# Reading a nanobody interface on HuvX

The surface we are looking at, on the heme utilization protein HuvX, is a patch of largely hydrophobic strands, bordered by loops that carry a methionine and several charged side chains. A nanobody covers it with its CDR2 and CDR3 loops and part of its framework.

Here is the target: MVEKQSHLANLAAYMQTNPEELLEKIAQDHHVTLTQVIQALPGAKIVDGSHFDAIWDEVTTWGEVLFLIHTGDVIAEISGELPSGSHSQKYFNLRHQKGLSGHIKAEHCQHIAFIERNFMKMSTASMIFLNHMGQAMFKIFVGRDEKHQLKADQLEKFRALAKKIN

And here is the starting nanobody: QVQLQESGGGLVQAGGSLRLSCAASGFTFSDYAMGWYRQAPGKEREFVAAIITGGIINYADSVKGRFTISRDNAKNTVYLQMNSLKPEDTAVYYCAAASRRSQFGLIYWGQGTQVTVSS

Computed backbone of the complex, before any changes:
């Protein structure tokens, strides 16, 4: 009990410094879940996973984004428009198309986090879909323009979406 | 295996200059953002300068106008030219590499080189 609260207090203090480490590494180093790291991250907005469809459907209208699978063994990046999906047979089934397609266990999504972080003074904005184990299922990043800056229209929509969902 | 090796640190008088180098291996150098961070005793590691793919260069406000970052992709090397050095620039300077292909903040660190600025 006391040790657990001390670990969470240490994590909260560390996250206030806006560290530029990978969030999964911070989780590993502090022996906590990724969800707990994000809960301690200044400025992060976390919503219930019941908003999965609303958030997904909105992002399908943004144009090209970066979809990312991030496991201990694989980092896969897929640039493109987010496909629409529909629920059948316990999956959120992505419309068959070139680029990203497949099946997502949307019922496993416990939280969705909206995160803006800087690395080397380069802005990033992402949505992280978190399962009941406090691990990332996948991430969606705001895209970059030809000058390697966040697409301004997508960033505006990202912030509006984060403000709108409760 | 990603490796970053800093060199060029040392003792210099206030107002002096120093040039740090960082040799990189084990990755496709041109695909990575390269940068410098520093850590003074008892302080958090802080950002100093970065050169991003696409030619974008960022500096911490405390070093703007005094420090210049550059890279030589043919030599897989990033440089930090430090001019008008102040005692408050005293720190261990770390080379850092971040993959631009993923915007999720994966950073590799060098071992560090000591810079000491005496008054």
């Amino acid at each position: 009990m006391v040790e657990k609260q001390s670990h969470l207090a240490n994590l909260a203090a560390y996250m206030q410094t806006n560290p530029e480490e990978l969030l999964e590494k911070i989780a590993q180093d502090h022996h906590v879940t990724l969800t707990q790291v994000i809960q301690a991250l200044p400025g992060a907005k976390i919503v219930d996973g019941s908003h999965f469809d609303a958030i997904w459907d909105e992002v399908t209208t943004w144009g090209e984004v970066l979809f990312l699978i991030h496991t201990g063994d694989v980092i896969a990046e897929i640039s493109g428009e987010l496909p629409s999906g529909s629920h059948s047979q316990k999956y959120f089934n992505l419309r068959h198309q070139k680029g990203l397609s497949g099946h997502i266990k949307a019922e496993h999504c416990q939280h969705i986090a909206f995160i803006e972080r800087n690395f080397m003074k380069m802005s990033t904005a992402s949505m992280i879909f978190l399962n009941h184990m406090g691990q990332a299922m996948f991430k969606i990043f705001v895209g970059r323009d030809e000058k390697h800056q966040l697409k301004a229209d997508q960033l505006e929509k990202f912030r509006a979406l984060a403000k709108k969902i409760n | 295996q990603v490796q970053l090796q800093e060199s060029g640190g040392g003792l210099v008088q206030a107002g002096g200059s120093l040039r740090l180098s960082c040799a990189a291996s084990g990755f496709t150098f041109s695909d990575y953002a390269m940068g410098w961070y520093r850590q003074a005793p008892g302080k958090e590691r802080e950002f100093v300068a970065a050169i991003i793919t696409g030619g974008i260069i960022n500096y911490a406000d405390s070093v703007k106008g005094r420090f210049t970052i550059s890279r030589d992709n043919a030599k897989n090397t990033v440089y930090l030219q430090m001019n008008s050095l102040k005692p408050e620039d005293t720190a261990v300077y770390y080379c850092a590499a971040a993959s631009r292909r993923s915007q999720f903040g994966l950073i590799y660190w060098g071992q560090g080189t000591q810079v000491t600025v005496s008054s």

Every structure and outcome we discuss is a computer prediction, with no measurement behind it. Numbering runs sequentially along each chain and follows no antibody scheme.

At the outset, binder Y37, F47, A50, I52 and A98 gather around target M120, and binder D61 forms a salt bridge with target K121. We compare each candidate with the parent sequence, meaning the best design so far.

## Y59→E

We begin in CDR2, where Y59 hydrogen-bonds through its backbone to target K121. With glutamate here, the candidate scores about level with the parent sequence. The bond survives, presumably because it does not need a particular side chain. We keep tyrosine.

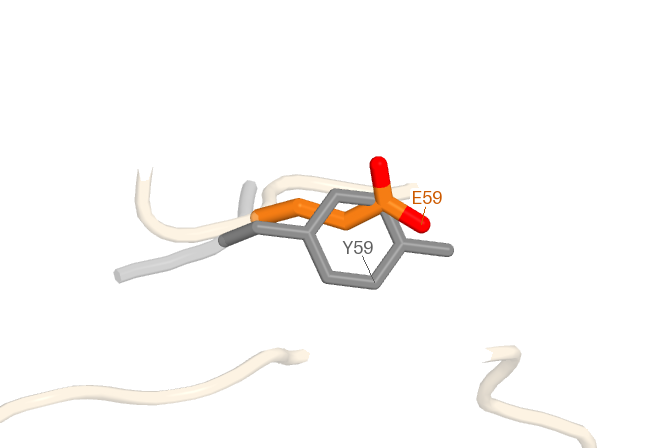
Y59→E, with the old side chain gray and the new one orange; target residues, blue in close-ups, are too distant to appear here. Throughout, dashed lines are the polar contacts of just the one model drawn; some don't hold up in repeat predictions, and the text doesn't count them.

## A50→W

A50 in CDR2 rests against target M120, and this candidate makes it tryptophan. The predicted effect is strongly negative. No reliable binding arrangement emerges, so we can only infer that the large ring does not fit where a methyl group does.

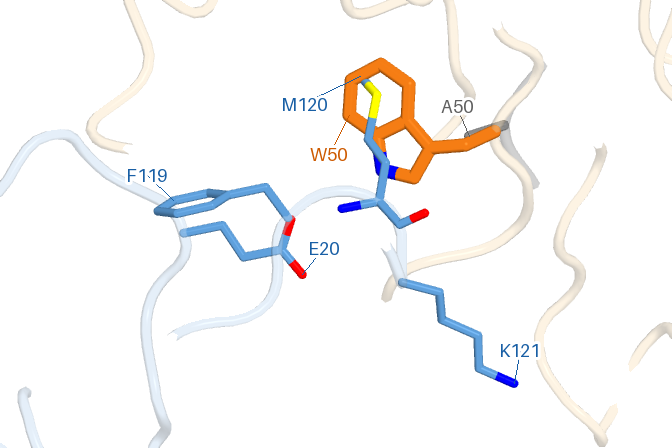
A50→W, laid onto the parent's pose, with target E20, F119, M120 and K121.

## F104→Y

Now we add a hydroxyl to F104, a CDR3 residue lying against target L22, L68, H70, I75 and F141. This candidate is a far better predicted binder and becomes the parent sequence. Tyrosine keeps target L68 and I75 and hydrogen-bonds to E77, while binder L106 gains backbone bonds to target E20 and L22. Those links plausibly secure the loop in this particular pose.

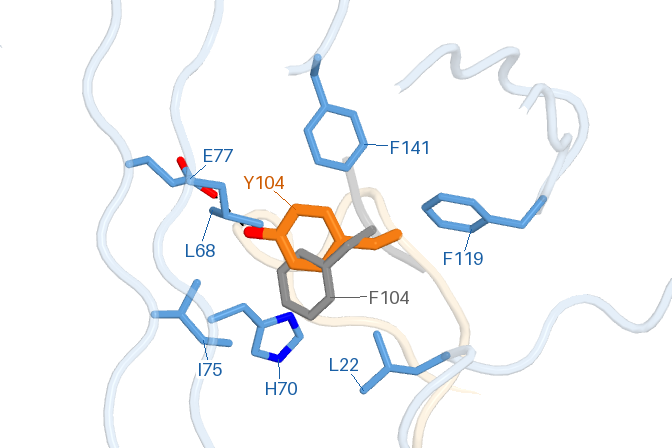
F104→Y among target L22, L68, H70, I75, E77, F119 and F141.

## S102→D

Nearby in CDR3, S102 only grazes target F119. Changing it to aspartate leaves predicted binding essentially unchanged. The aspartate finds no lasting partner, so there seems little gained or lost, and serine stays.

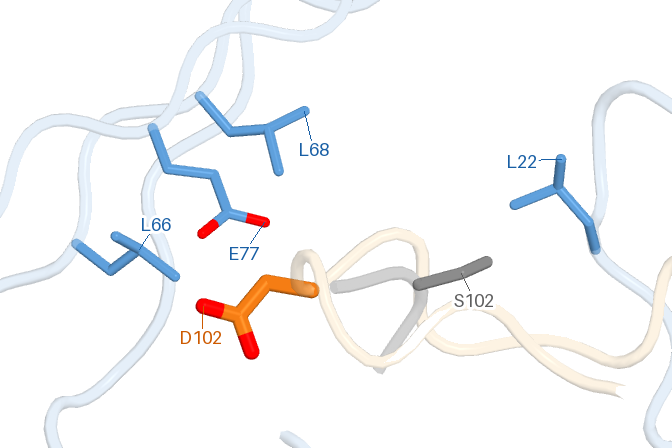
S102→D beside target L22, L66, L68 and E77.

## G55→D

What about aspartate at G55, a CDR2 position with no stable hold on the target? The predicted effect is positive, and we carry the edit forward. D55 has no stable contact either, but the pose shifts: binder I56 moves from target H148 to M122, and binder Y37 regains target M120. Replacing a flexible glycine may reshape the loop, though no direct contact explains the gain.

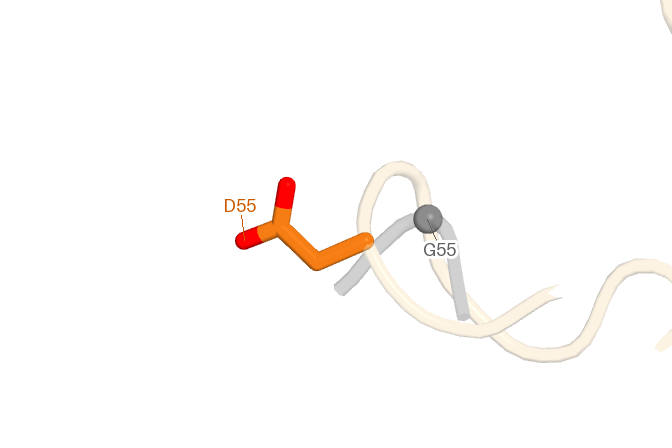
G55→D, with the old binder laid onto the new pose and no target residue near enough to draw.

## I52→P

I52 in CDR2 touches both target M120 and M122. With proline in its place, the candidate scores far below the parent sequence. Proline meets target K121 and M122 but gives up M120, and the salt bridges from binder R45 and D61 to target E21 and K121 disappear. Its short, rigid ring probably spoils the fit around the methionine.

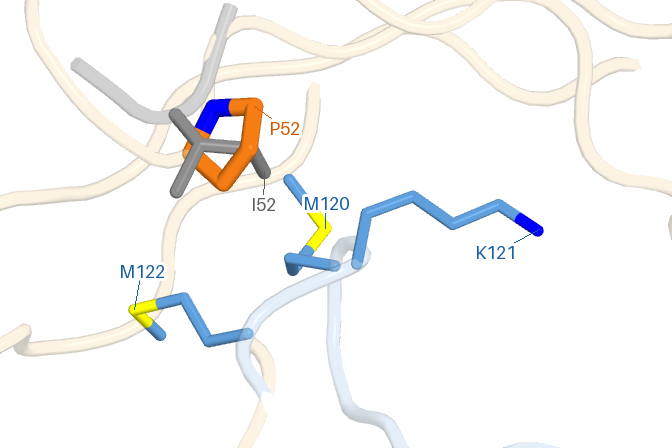
I52→P near target M120, K121 and M122, with the old binder laid onto the new pose.

## Y104→I

In the current pose, binder Y104 lies against target F119, M122 and T124 and hydrogen-bonds to H148. Swapping it for isoleucine is predicted to diminish binding. The new side chain settles on target L22, L68, H70, I75 and F141, where the original phenylalanine sits in the starting design. Hydrophobicity alone apparently does not hold this position on the F119 patch.

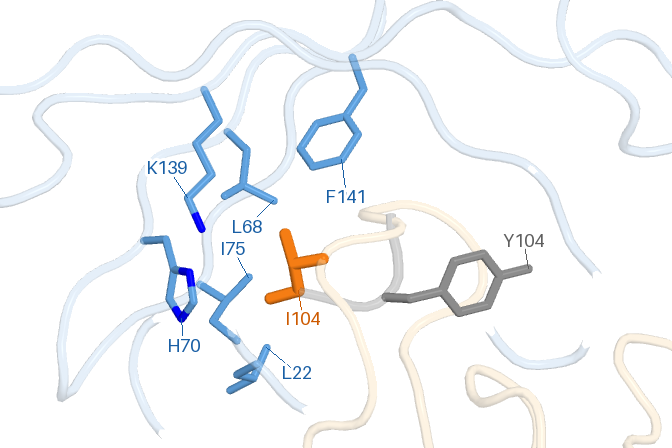
Y104→I among target L22, L68, H70, I75 and F141, with the old binder laid onto the new pose.

## Y104→Q

Take the same tyrosine, on target F119, M122 and T124, and make it glutamine. We get a poorer predicted binder. Glutamine hydrogen-bonds to target R117 and T124 and touches F141, yet those bonds seem not to replace the broad, flat surface of a ring. Tyrosine remains.

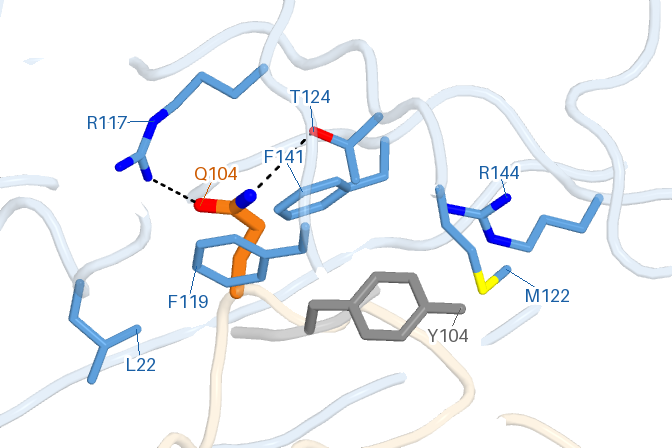
Y104→Q with target R117, F119, M122, T124 and F141.

## A98→V

A98, at the base of CDR3, touches target M120, and valine adds two methyl groups there. The edit is predicted to diminish binding sharply. Valine still reaches the methionine, but binder R45 loses its salt bridge to target E21, and binder Q103 its hydrogen bond to target R144. The likely trouble is crowding, with extra bulk displacing contacts farther away.

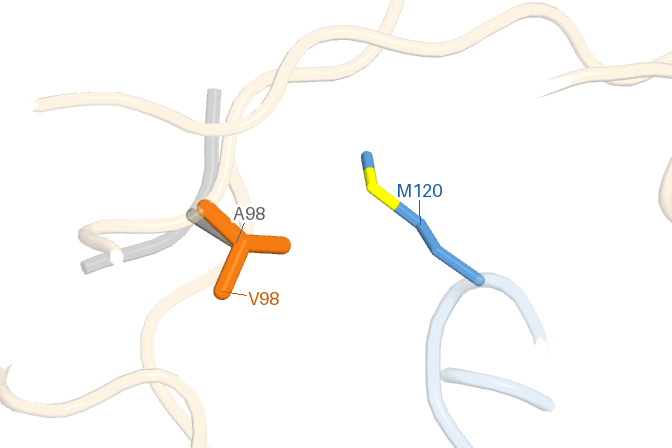
A98→V next to target M120.

## R101→K

R101 in CDR3 brushes target L66 and E77, and lysine preserves its positive charge. The candidate scores below the parent sequence. Lysine makes similarly faint contacts, adding target S79, while binder Y104 leaves target F119 for L68 and F141. Perhaps arginine's broader charged group helps position the loop, but its own contacts explain little.

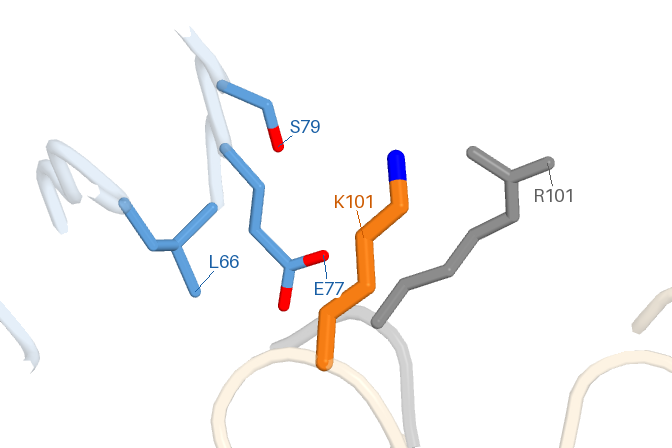
R101→K near target L66, E77 and S79.

## I56→R

Back in CDR2, I56 leans on target M122, and here it becomes arginine. The predicted effect is negative. Arginine hydrogen-bonds to the backbone of target H148, but leaves M122 and approaches the positively charged R144. Repulsion and lost hydrophobic contact probably outweigh the new bond.

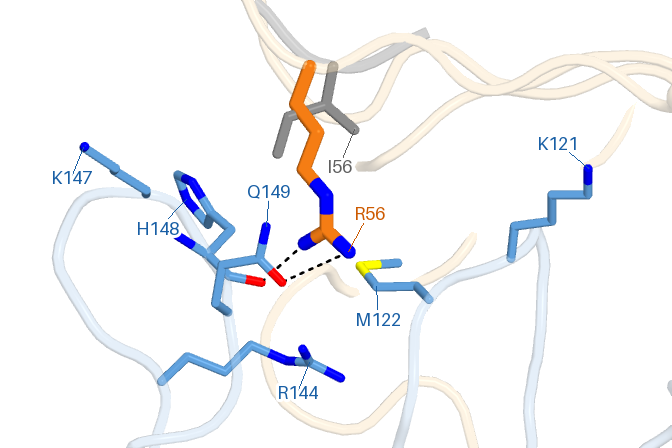
I56→R with target K121, M122, R144, K147, H148 and Q149.

## R101→G

We return to binder R101, with its light touch on target L66 and E77, and remove the side chain altogether. The result is a much poorer predicted binder. Glycine only skims target M122 and R144, and binder S102 and Q103 lose contacts with target E77 and V142, respectively. Together with lysine, this suggests that arginine supports the shape of CDR3.

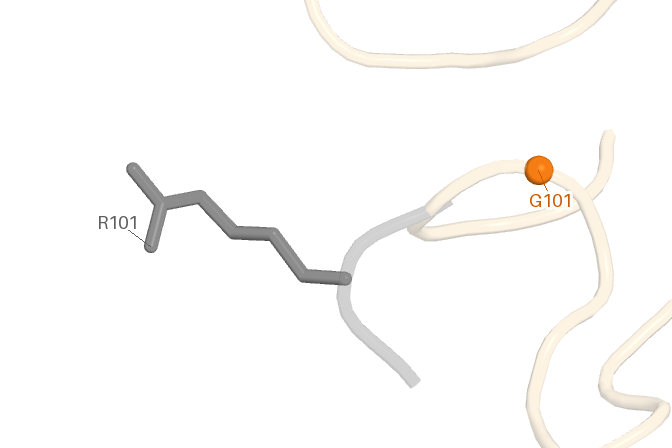
R101→G, with the old binder laid onto the new pose and no target residue within drawing range.

## G105→A

G105 in CDR3 is in marginal contact with target L22, H70 and I75. Giving it a methyl group is predicted to boost binding, and alanine joins the parent sequence. Its contacts remain light, now including target L68, while binder A98 loses target M120. Alanine may stiffen the loop or fill a little hydrophobic space; the contacts do not settle it.

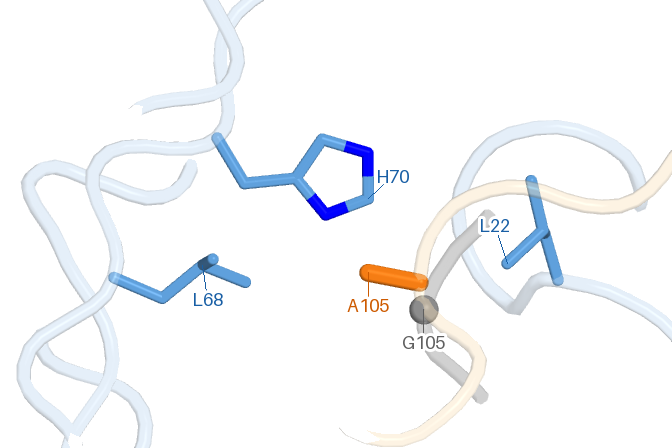
G105→A beside target L22, L68 and H70.

## Y104→H

Binder Y104 still rests on target F119, M122 and T124, and histidine offers a smaller, more polar ring. The predicted effect is roughly neutral. Histidine keeps only F119 of those partners, while binder A105 gains target I75. A ring against F119 may be sufficient here. The parent sequence keeps tyrosine.

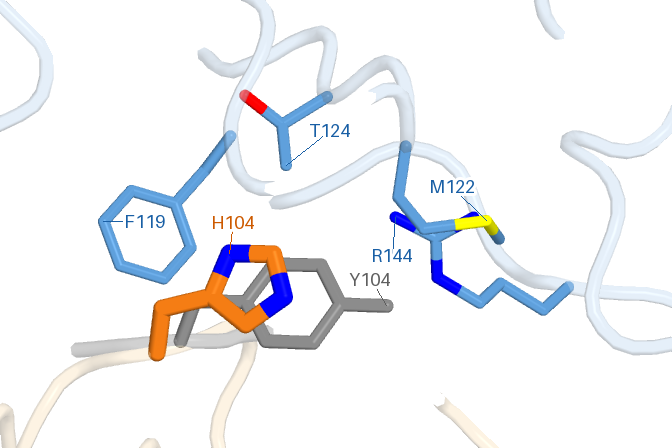
Y104→H with target F119, M122, T124 and R144.

## Y104→F

Now we take the hydroxyl off that tyrosine as it sits on target F119, M122 and T124. The candidate scores about the same, so tyrosine stays. Phenylalanine keeps all those partners. Notice how context matters: the hydroxyl brings a large predicted gain in the starting design, but appears dispensable once the ring occupies this other patch.

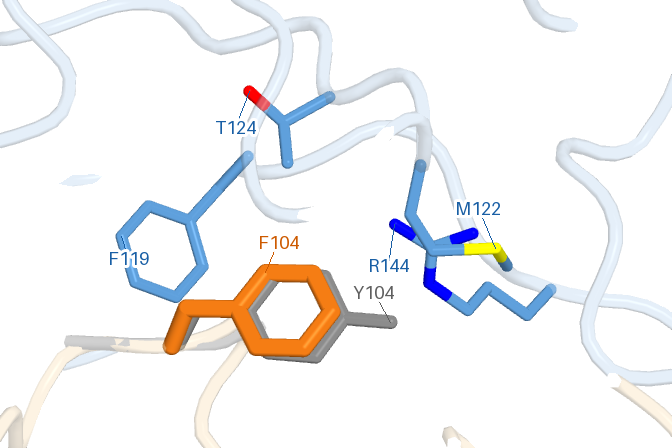
Y104→F against target F119, M122, T124 and R144.

## A33→S

Over in CDR1, A33 just reaches target M120, and serine adds a hydroxyl. Predicted binding hardly moves, and we retain alanine. Serine makes the same glancing contact, although binder I56 loses target M122. This peripheral position seems to accept either small residue.

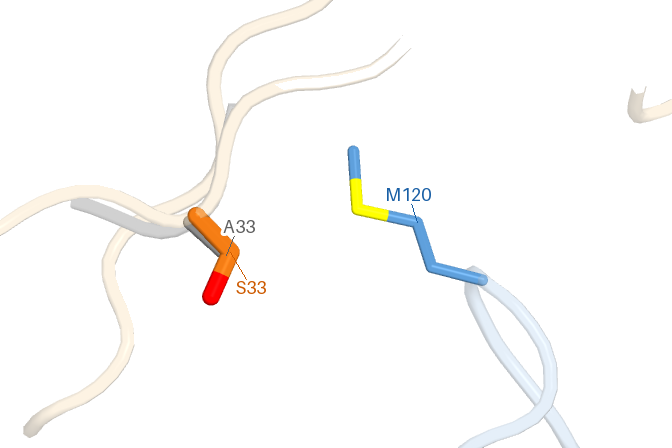
A33→S beside target M120.

## L106→I

L106 in CDR3 sits against target I75, and isoleucine moves its branch point. The candidate is a comparable predicted binder, leaving leucine in place. Isoleucine holds the same partner, which binder A105 now also contacts, so either hydrophobic shape appears to serve.

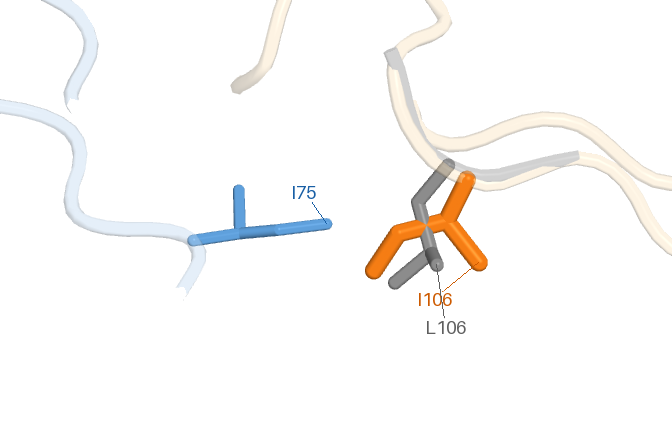
L106→I next to target I75.

## S102→I

In the present parent sequence, binder S102 touches target E77. Making it isoleucine has a strongly negative predicted effect. The side chain moves onto target F119 and M122, and binder Y37, R45 and Q103 lose hydrogen bonds to the target backbone. Since aspartate is tolerated in an earlier parent, the problem may be hydrophobic bulk competing for the patch that binder Y104 uses.

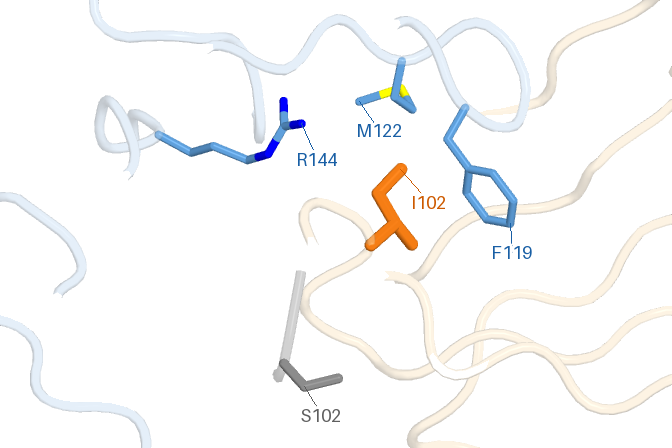
S102→I near target F119, M122 and R144, with the old binder laid onto the new pose.

## G55→D + F104→Y + G105→A

These edits together give the best design of the series, a far better predicted binder than the start, with a confidently modelled interface.

Here is its sequence: QVQLQESGGGLVQAGGSLRLSCAASGFTFSDYAMGWYRQAPGKEREFVAAIITGDIINYADSVKGRFTISRDNAKNTVYLQMNSLKPEDTAVYYCAAASRRSQYALIYWGQGTQVTVSS

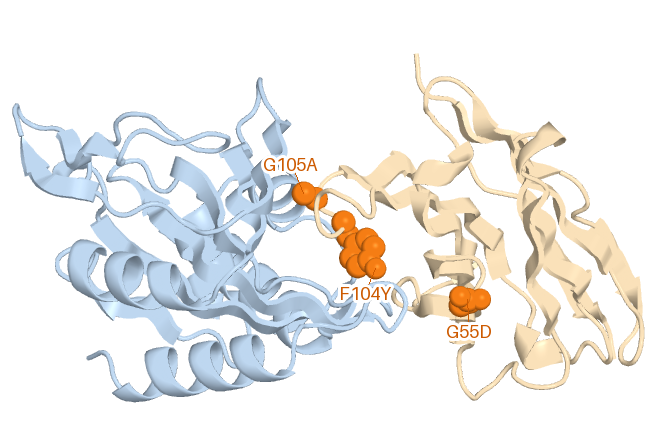
The whole final complex, with the target pale blue, the binder pale orange and the side chains that differ from the start as orange spheres.

So what does HuvX want from a binder? Around target M120 and M122, the predictions favor a close hydrophobic fit from binder Y37, F47, I52 and I56, with small alanines at binder positions 50 and 98. Salt bridges border that core, joining binder R45, D61 and R101 to target E21, K121 and E77, respectively.

In CDR3, they favor an aromatic ring at 104 against target F119, where tyrosine, phenylalanine and histidine fare alike in the final setting. They also favor arginine at 101 and accept leucine or isoleucine at 106 against target I75. Binder D55 and A105 are preferred over glycine, possibly for the loop shapes they encourage.

The predictions argue against added bulk at binder positions 50 and 98, proline at 52, a positive charge at 56 near target R144, a bulky hydrophobic residue at 102, and giving up either the arginine at 101 or the ring at 104.